Side-chain replacements in a minibinder against a Candida glabrata protein

The target is a protein, or possibly one domain of it, listed as "Candida glabrata strain CBS138 chromosome J complete sequence".

Target sequence: MDWNVSDVVTDKKSKFQARCCFLRDQKDIPDILQGMIQSDKHIAKASHMHMYAWRTGTEELKGNEKQTKKKNNKKQDEVVQLKNVQQGSSDCGEAGAGQRLLTLLERSNAFNVIVIVTRWYGGTPLGPARFRHICSAALQSLRIGGFVP

Starting binder sequence: SLEERLRRLRRRMRRLERRIRRARRAGNREEARRLVRELRRTMIEFGRAMEELYADYVRGFAISIDDDEATLRIYFVIGGKLFALIMRYPLQ

Predicted structure:
């Protein structure tokens, strides 16, 4: 996976880290999450392994399908229309986190991406501050990946 | 101009593509990884320049890199419809 990984945000010993990657289709999400967990044993010990949100569009090719030039075997740039925009989220036990991440993607016009936040609980409740950390980490990962300005 | 910058960035991405393939065929995995990171940074610069030049239409971009290919998608809206310009760079 080509992960774009945020710095770790620490508050009262709780730690938050986000990562994001390209997402073509929601059916790939289970494999993406499994790959994330398998790639880093520290994630498997997190209190909340994957709060996430995603948005995708279906790529529909238009026009001539036979416009491959014989003289140039390189793939050419192509323009496709995106249809059937779909989106979703998961709290992973952190109530409200998925919707906050989804709102972030919507407001940022981010497409074909999944953003995932991992939390290691530090023993002290954070209250509403946890959502700032979740969103701050997510935004950093999205900026690193170029999914948002 | 931003148009000239886009042309330079596009040439740089094509050059990086060739260098990555050469490094991989030579077995130099560390050099290939370094060049892939540079390609990703260059794709980000291209996407941001597109956002600046075509601010009325461009809505964002996405980068996807695997062992075989690096792809940059530029998202834009024309006539109320959402499109992607897809630029592909083979790495094998």
């Amino acid at each position: 996976m080509d992960w774009n990984v945020s710095d770790v945000v620490t508050d009262k010993k709780s730690k938050f880290q986000a990562r994001c990657c390209f997402l073509r289709d929601q059916k790939d999400i289970p494999d993406i999450l499994q790959g994330m967990i398998q790639s880093d044993k520290h994630i498997a010990k997190a209190s909340h392994m994957h709060m996430y949100a995603w948005r995708t569009g279906t790529e529909e090719l238009k026009g001539n399908e036979k416009q491959t030039k014989k003289k140039n075997n390189k793939k050419q740039d192509e323009v496709v229309q995106l249809k059937n925009v779909q989106q979703g989220s998961s709290d992973c036990g952190e109530a409200g986190a998925g919707q906050r991440l989804l709102t972030l993607l919507e407001r940022s016009n981010a497409f074909n991406v999944i953003v995932i936040v991992t939390r290691w609980y530090g023993g002290t409740p954070l209250g509403p501050a946890r959502f700032r950390h979740i969103c701050s980490a997510a935004l950093q990962s999205l900026r690193i990946g170029g999914f948002v300005p | 101009s931003l148009e000239e910058r886009l042309r330079r960035l596009r040439r740089r991405m094509r050059r990086l593509e060739r260098r990555i393939r050469r490094a991989r065929r030579a077995g130099n995995r560390e050099e290939a990884r370094r060049l892939v990171r540079e390609l990703r940074r260059t794709m980000i610069e291209f996407g941001r320049a597109m956002e600046e030049l075509y601010a009325d239409y461009v809505r964002g971009f996405a980068i996807s890199i695997d062992d075989d290919e690096a792809t940059l998608r530029i998202y834009f809206v024309i006539g109320g419809k959402l499109f992607a310009l897809i630029m592909r760079y083979p790495l094998q």

All structures and outcomes here are computed predictions, not laboratory measurements.

The first replacement is A62L, in the binder's first strand, where alanine rests against the target's F147. The variant's predicted grip on the target loosens. Leucine reaches the target's F22 and N112 as well, and the binder's F61 gains backbone hydrogen bonds, but the binder's Y75 trades its hydrogen bond to target N112 for one to the backbone of F111. The larger side chain may crowd its neighbors, so added contacts need not mean a better fit.

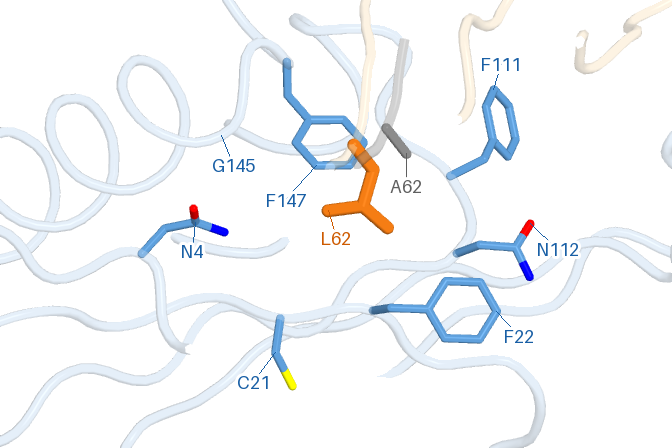
A62L is shown with the old side chain in gray, the new one in orange, and target residues including F22, N112 and F147 in blue. Dashes in these pictures mark polar contacts in a single prediction; the text follows the consensus of the predictions, so the two can differ.

A84G alters a third-strand alanine whose backbone hydrogen-bonds to that of the target's V80. If it is introduced, binding is expected to stay about the same. Glycine keeps the bond, although the binder's F83 loses contact with target V79 and V80. The backbone pairing seems to matter more here than the methyl group.

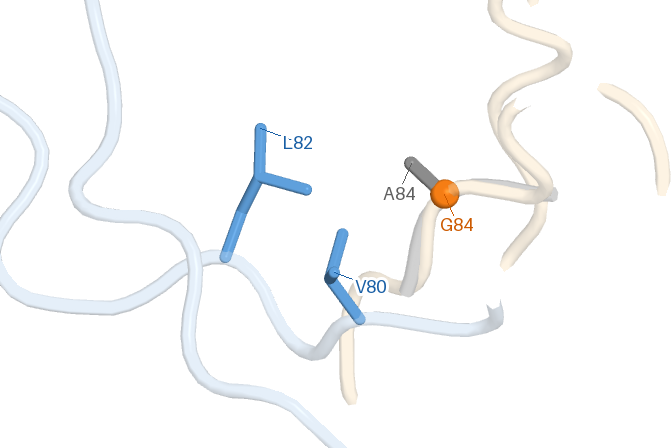
A84G is shown beside the target's V80 and L82.

I44L+E69D changes a second-helix isoleucine that grazes the target's I144, G145 and G146, and a second-strand glutamate with no lasting target contact. The resulting binder is predicted to be about as tight as the parent sequence, which is still the starting design. L44 brushes only target G146, and D69 stays unengaged. Both replacements preserve their chemistry at lightly used or unused positions, which probably explains the tolerance.

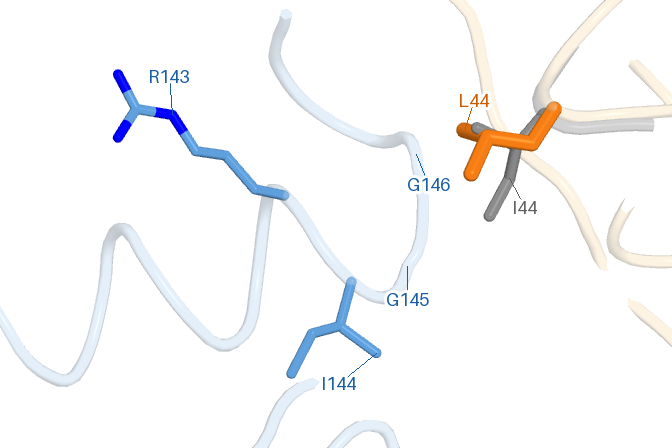
I44L is shown with target residues R143 through G146.

In I65W+I86T, the first-strand I65 starts out just within reach of the target's D2, while the third-strand I86 pairs its backbone with target E78 and lies against V80. Following these replacements, the binder is predicted to bind far more weakly. No reliable bound arrangement emerges. Either tryptophan's bulk or the loss of hydrophobic surface at position 86 could be responsible, and this variant cannot separate them.

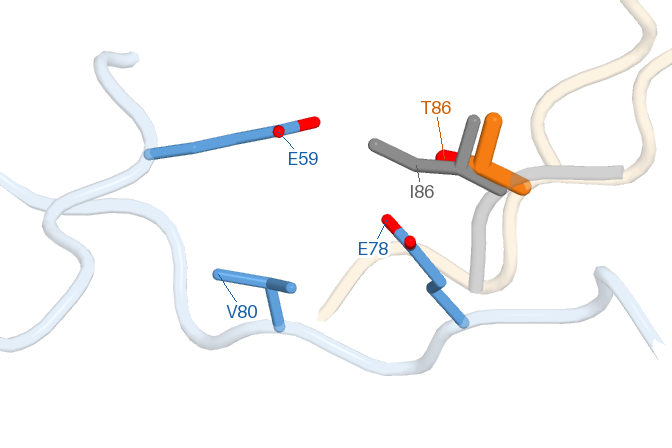
I86T is shown near the target's E59, E78 and V80.

A84L returns to the alanine that pairs with the backbone of target V80. If it is made, the binder is expected to bind worse. Leucine keeps the pairing and touches the target's E59, V80 and L82, and the binder's F61 again gains backbone hydrogen bonds. However, binder R48 loses its packing with target P149, as does binder F83 with target V80. Since glycine is tolerated, the likely problem is bulk that shifts how the binder sits.

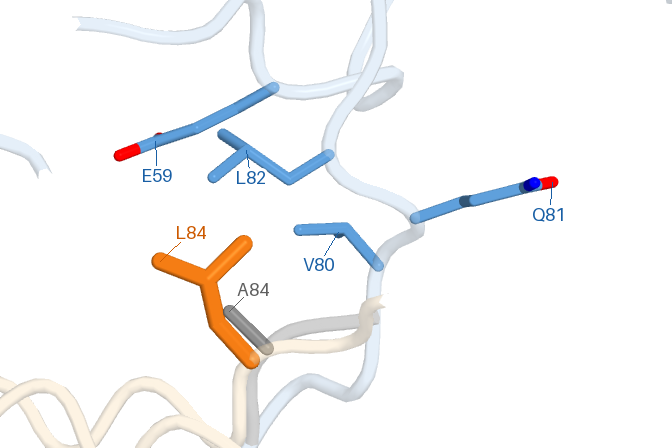
A84L is shown among the target's E59, V80, Q81 and L82.

R73Q replaces a second-strand arginine that leans on the target's F22 and forms a salt bridge with E59, despite lying near the positively charged R24. The modelled grip of this variant loosens greatly, and its position on the target becomes uncertain. Glutamine is shorter and neutral, so the salt bridge and aromatic packing probably outweigh any relief from charge repulsion.

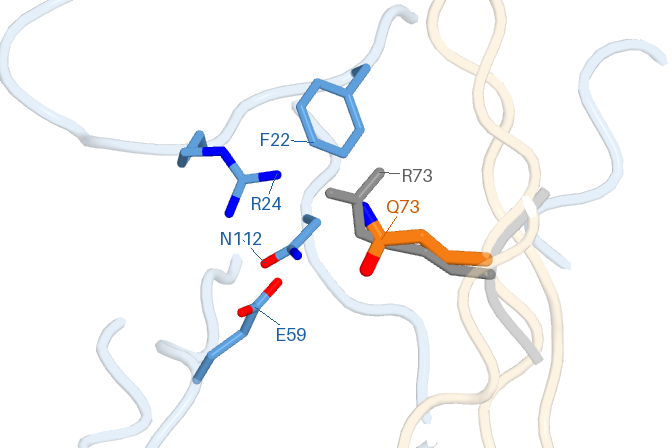
R73Q is shown with the target's F22, R24, E59 and N112.

R40M changes a second-helix arginine that hydrogen-bonds to the target's N4. If it is introduced, binding is predicted to weaken sharply. Methionine settles against target G145 without that bond, and the binder's R48 loses its packing with target P149. This site appears to need a hydrogen-bonding group, which a long nonpolar chain does not supply.

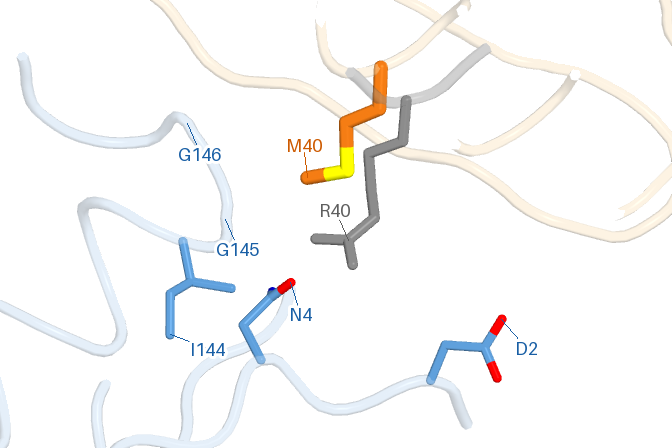
R40M is shown near the target's D2, N4 and G145.

F76M replaces a second-strand phenylalanine that only skims the target's V79. The result is computed to be about as tight a binder as the parent sequence. Methionine makes no persistent target contact, suggesting that the ring contributes little to the interface.

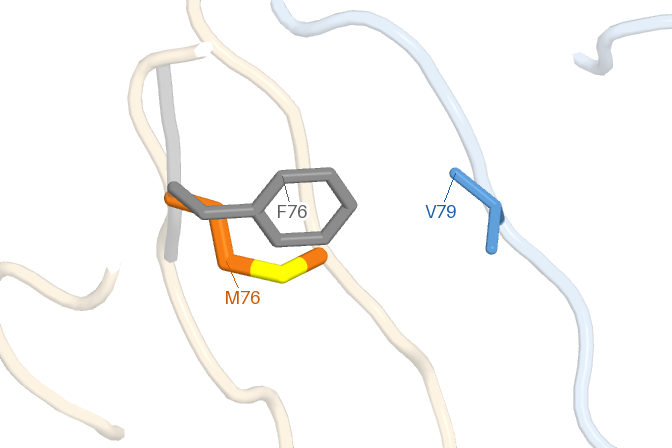
F76M is shown beside the target's V79.

I86N changes only the isoleucine that pairs with the backbone of target E78 and covers V80. Following this replacement, predicted binding is much weaker, and the binder cannot be placed with confidence. Asparagine could in principle make the same backbone bond, so the likely loss is hydrophobic contact, perhaps along with isoleucine's preference for strands. That also fits I65W+I86T, without clearing the tryptophan of blame.

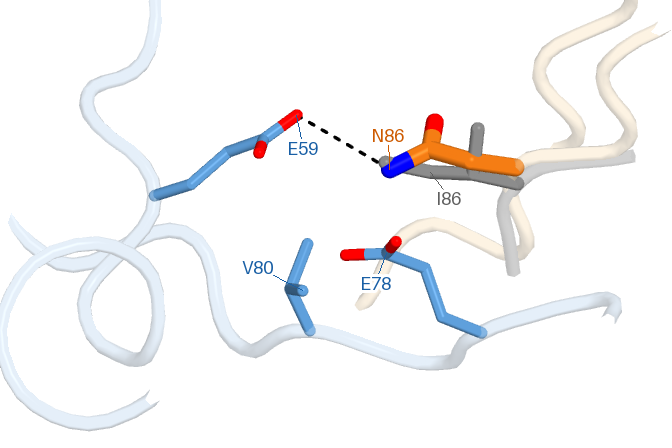
I86N is shown with the target's E59, E78 and V80.

R48M+E69G alters the binder's unengaged E69 and a second-helix arginine that hydrogen-bonds to the backbone of the target's R143 and V148 while touching P149. If both replacements are made, the binder is expected to bind worse. Neither new residue keeps steady contact with the target. The lost arginine bonds are a plausible cause, although glycine could also unsettle the second strand.

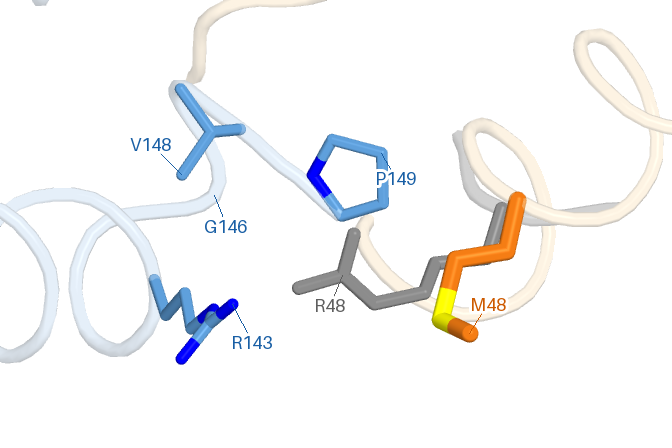
R48M, from the double replacement, is shown with the target's R143, V148 and P149.

R40L revisits the second-helix arginine that hydrogen-bonds to target N4. The variant's predicted grip loosens greatly, and no dependable placement on the target is found. Leucine, like methionine, has neither a charge nor a side-chain hydrogen-bond donor, which strengthens the inference that this position needs arginine's polar end.

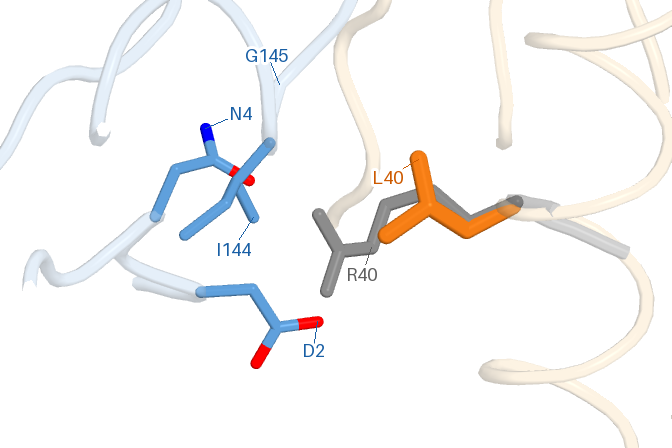
R40L is shown near the target's D2, N4, I144 and G145.

R48M alone replaces the arginine linked to target R143, V148 and P149, and leaves the binder's E69 intact. If it is introduced, binding is expected to weaken. Methionine again finds no stable partner, probably because its side chain cannot donate hydrogen bonds to backbone carbonyls. This replacement is therefore enough to cause a predicted loss without E69G.

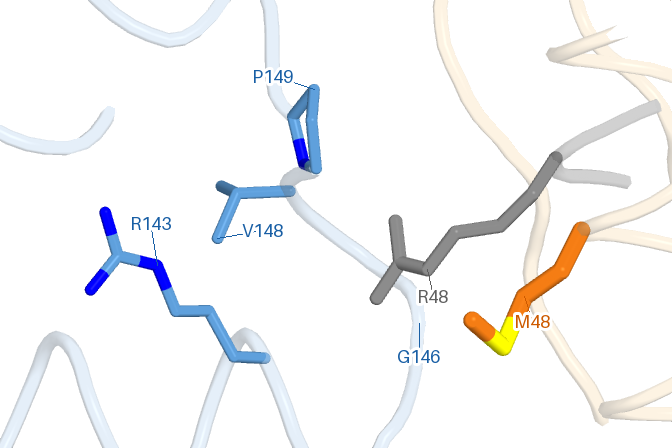
R48M is shown with the target's R143, G146, V148 and P149.

E51R reverses the charge of a second-helix glutamate that only brushes the target's P149. The resulting binder is predicted to be tighter than the parent sequence, and it takes over that role. Arginine now lies against target P149, while the binder's R48 gives up that contact and its bond to the backbone of target V148. The longer side chain may cover the proline better, and a positive charge may suit the end of the target chain, where P149 sits.

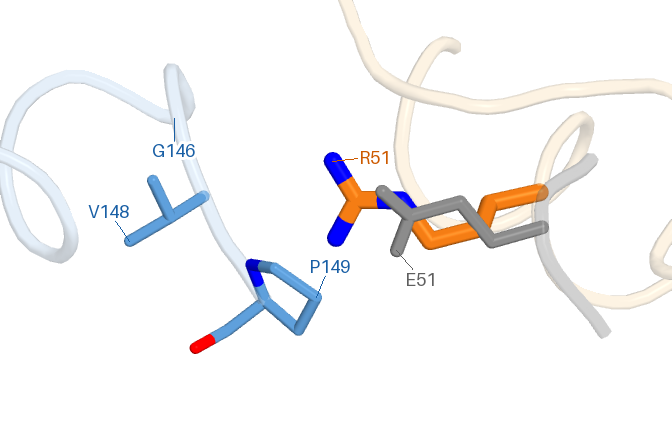
E51R is shown with the target's G146, V148 and P149.

G60S, made on the parent sequence carrying E51R, changes a first-strand glycine with no lasting target contact. Following this replacement, the binder is predicted to bind more strongly, and the serine is carried forward. It forms a hydrogen bond to the backbone of the target's N109. A small hydroxyl-bearing side chain probably helps by reaching a polar partner without adding much bulk.

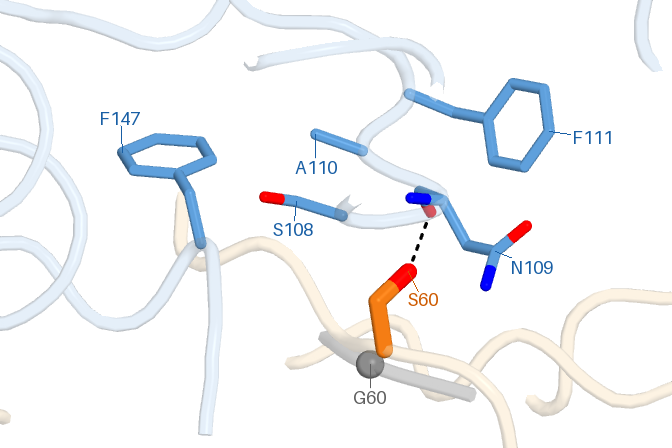
G60S is shown near the target's S108, N109, A110 and F111.

F61M+F83Y changes two phenylalanines. In the current parent sequence, the first-strand F61 rests on the target's G146, V148 and P149, and the third-strand F83 on its V79 and Q81. If both replacements are made, the binder is expected to bind better, and both are kept. Methionine retains only the contact with target G146, while tyrosine touches the same residues as its predecessor. The contacts do not explain the gain, and neither replacement can be credited alone.

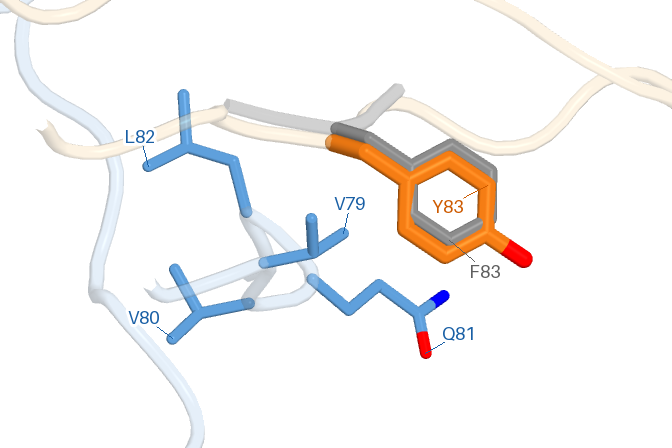
F83Y is shown with target residues V79 through L82.

The best design overall is E51R+G60S+F61M+F83Y. It is predicted to bind far better than the starting design, with a confidently modelled interface.

Final binder sequence: SLEERLRRLRRRMRRLERRIRRARRAGNREEARRLVRELRRTMIEFGRAMRELYADYVRSMAISIDDDEATLRIYFVIGGKLYALIMRYPLQ

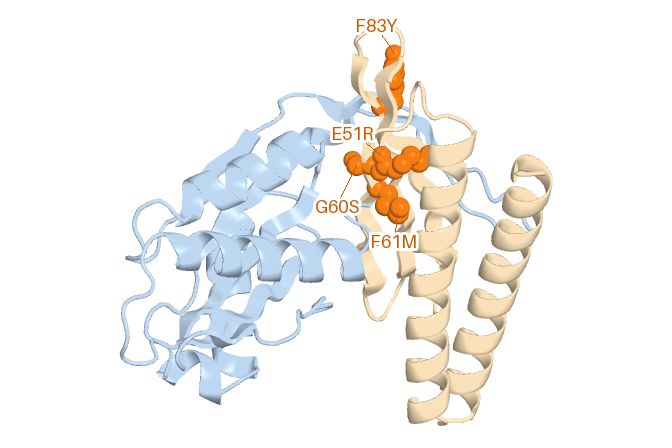
The whole final complex is shown with the target in pale blue, the binder in pale orange, and the side chains that differ from the start as orange spheres.

The predictions favor a binder whose third strand pairs with the target's backbone, joining binder positions 82, 84 and 86 to target L82, V80 and E78. Position 86 does best with a hydrophobic side chain over target V80. Arginine is favored at binder position 73, against target F22 and E59, and at position 40, which in the final design reaches target D2, N4 and the backbone of G145. It is also preferred at positions 48 and 51, near the end of the target chain. A serine at binder position 60 adds a bond to the backbone of target N109, and the binder's M61 and Y83 are favored as a pair.

The predictions argue against leucine's bulk at binder positions 62 and 84, nonpolar replacements at 40 and 48, loss of the long, charged side chain at 73, and polar residues at 86. The mild replacements I44L+E69D, F76M and A84G make little predicted difference.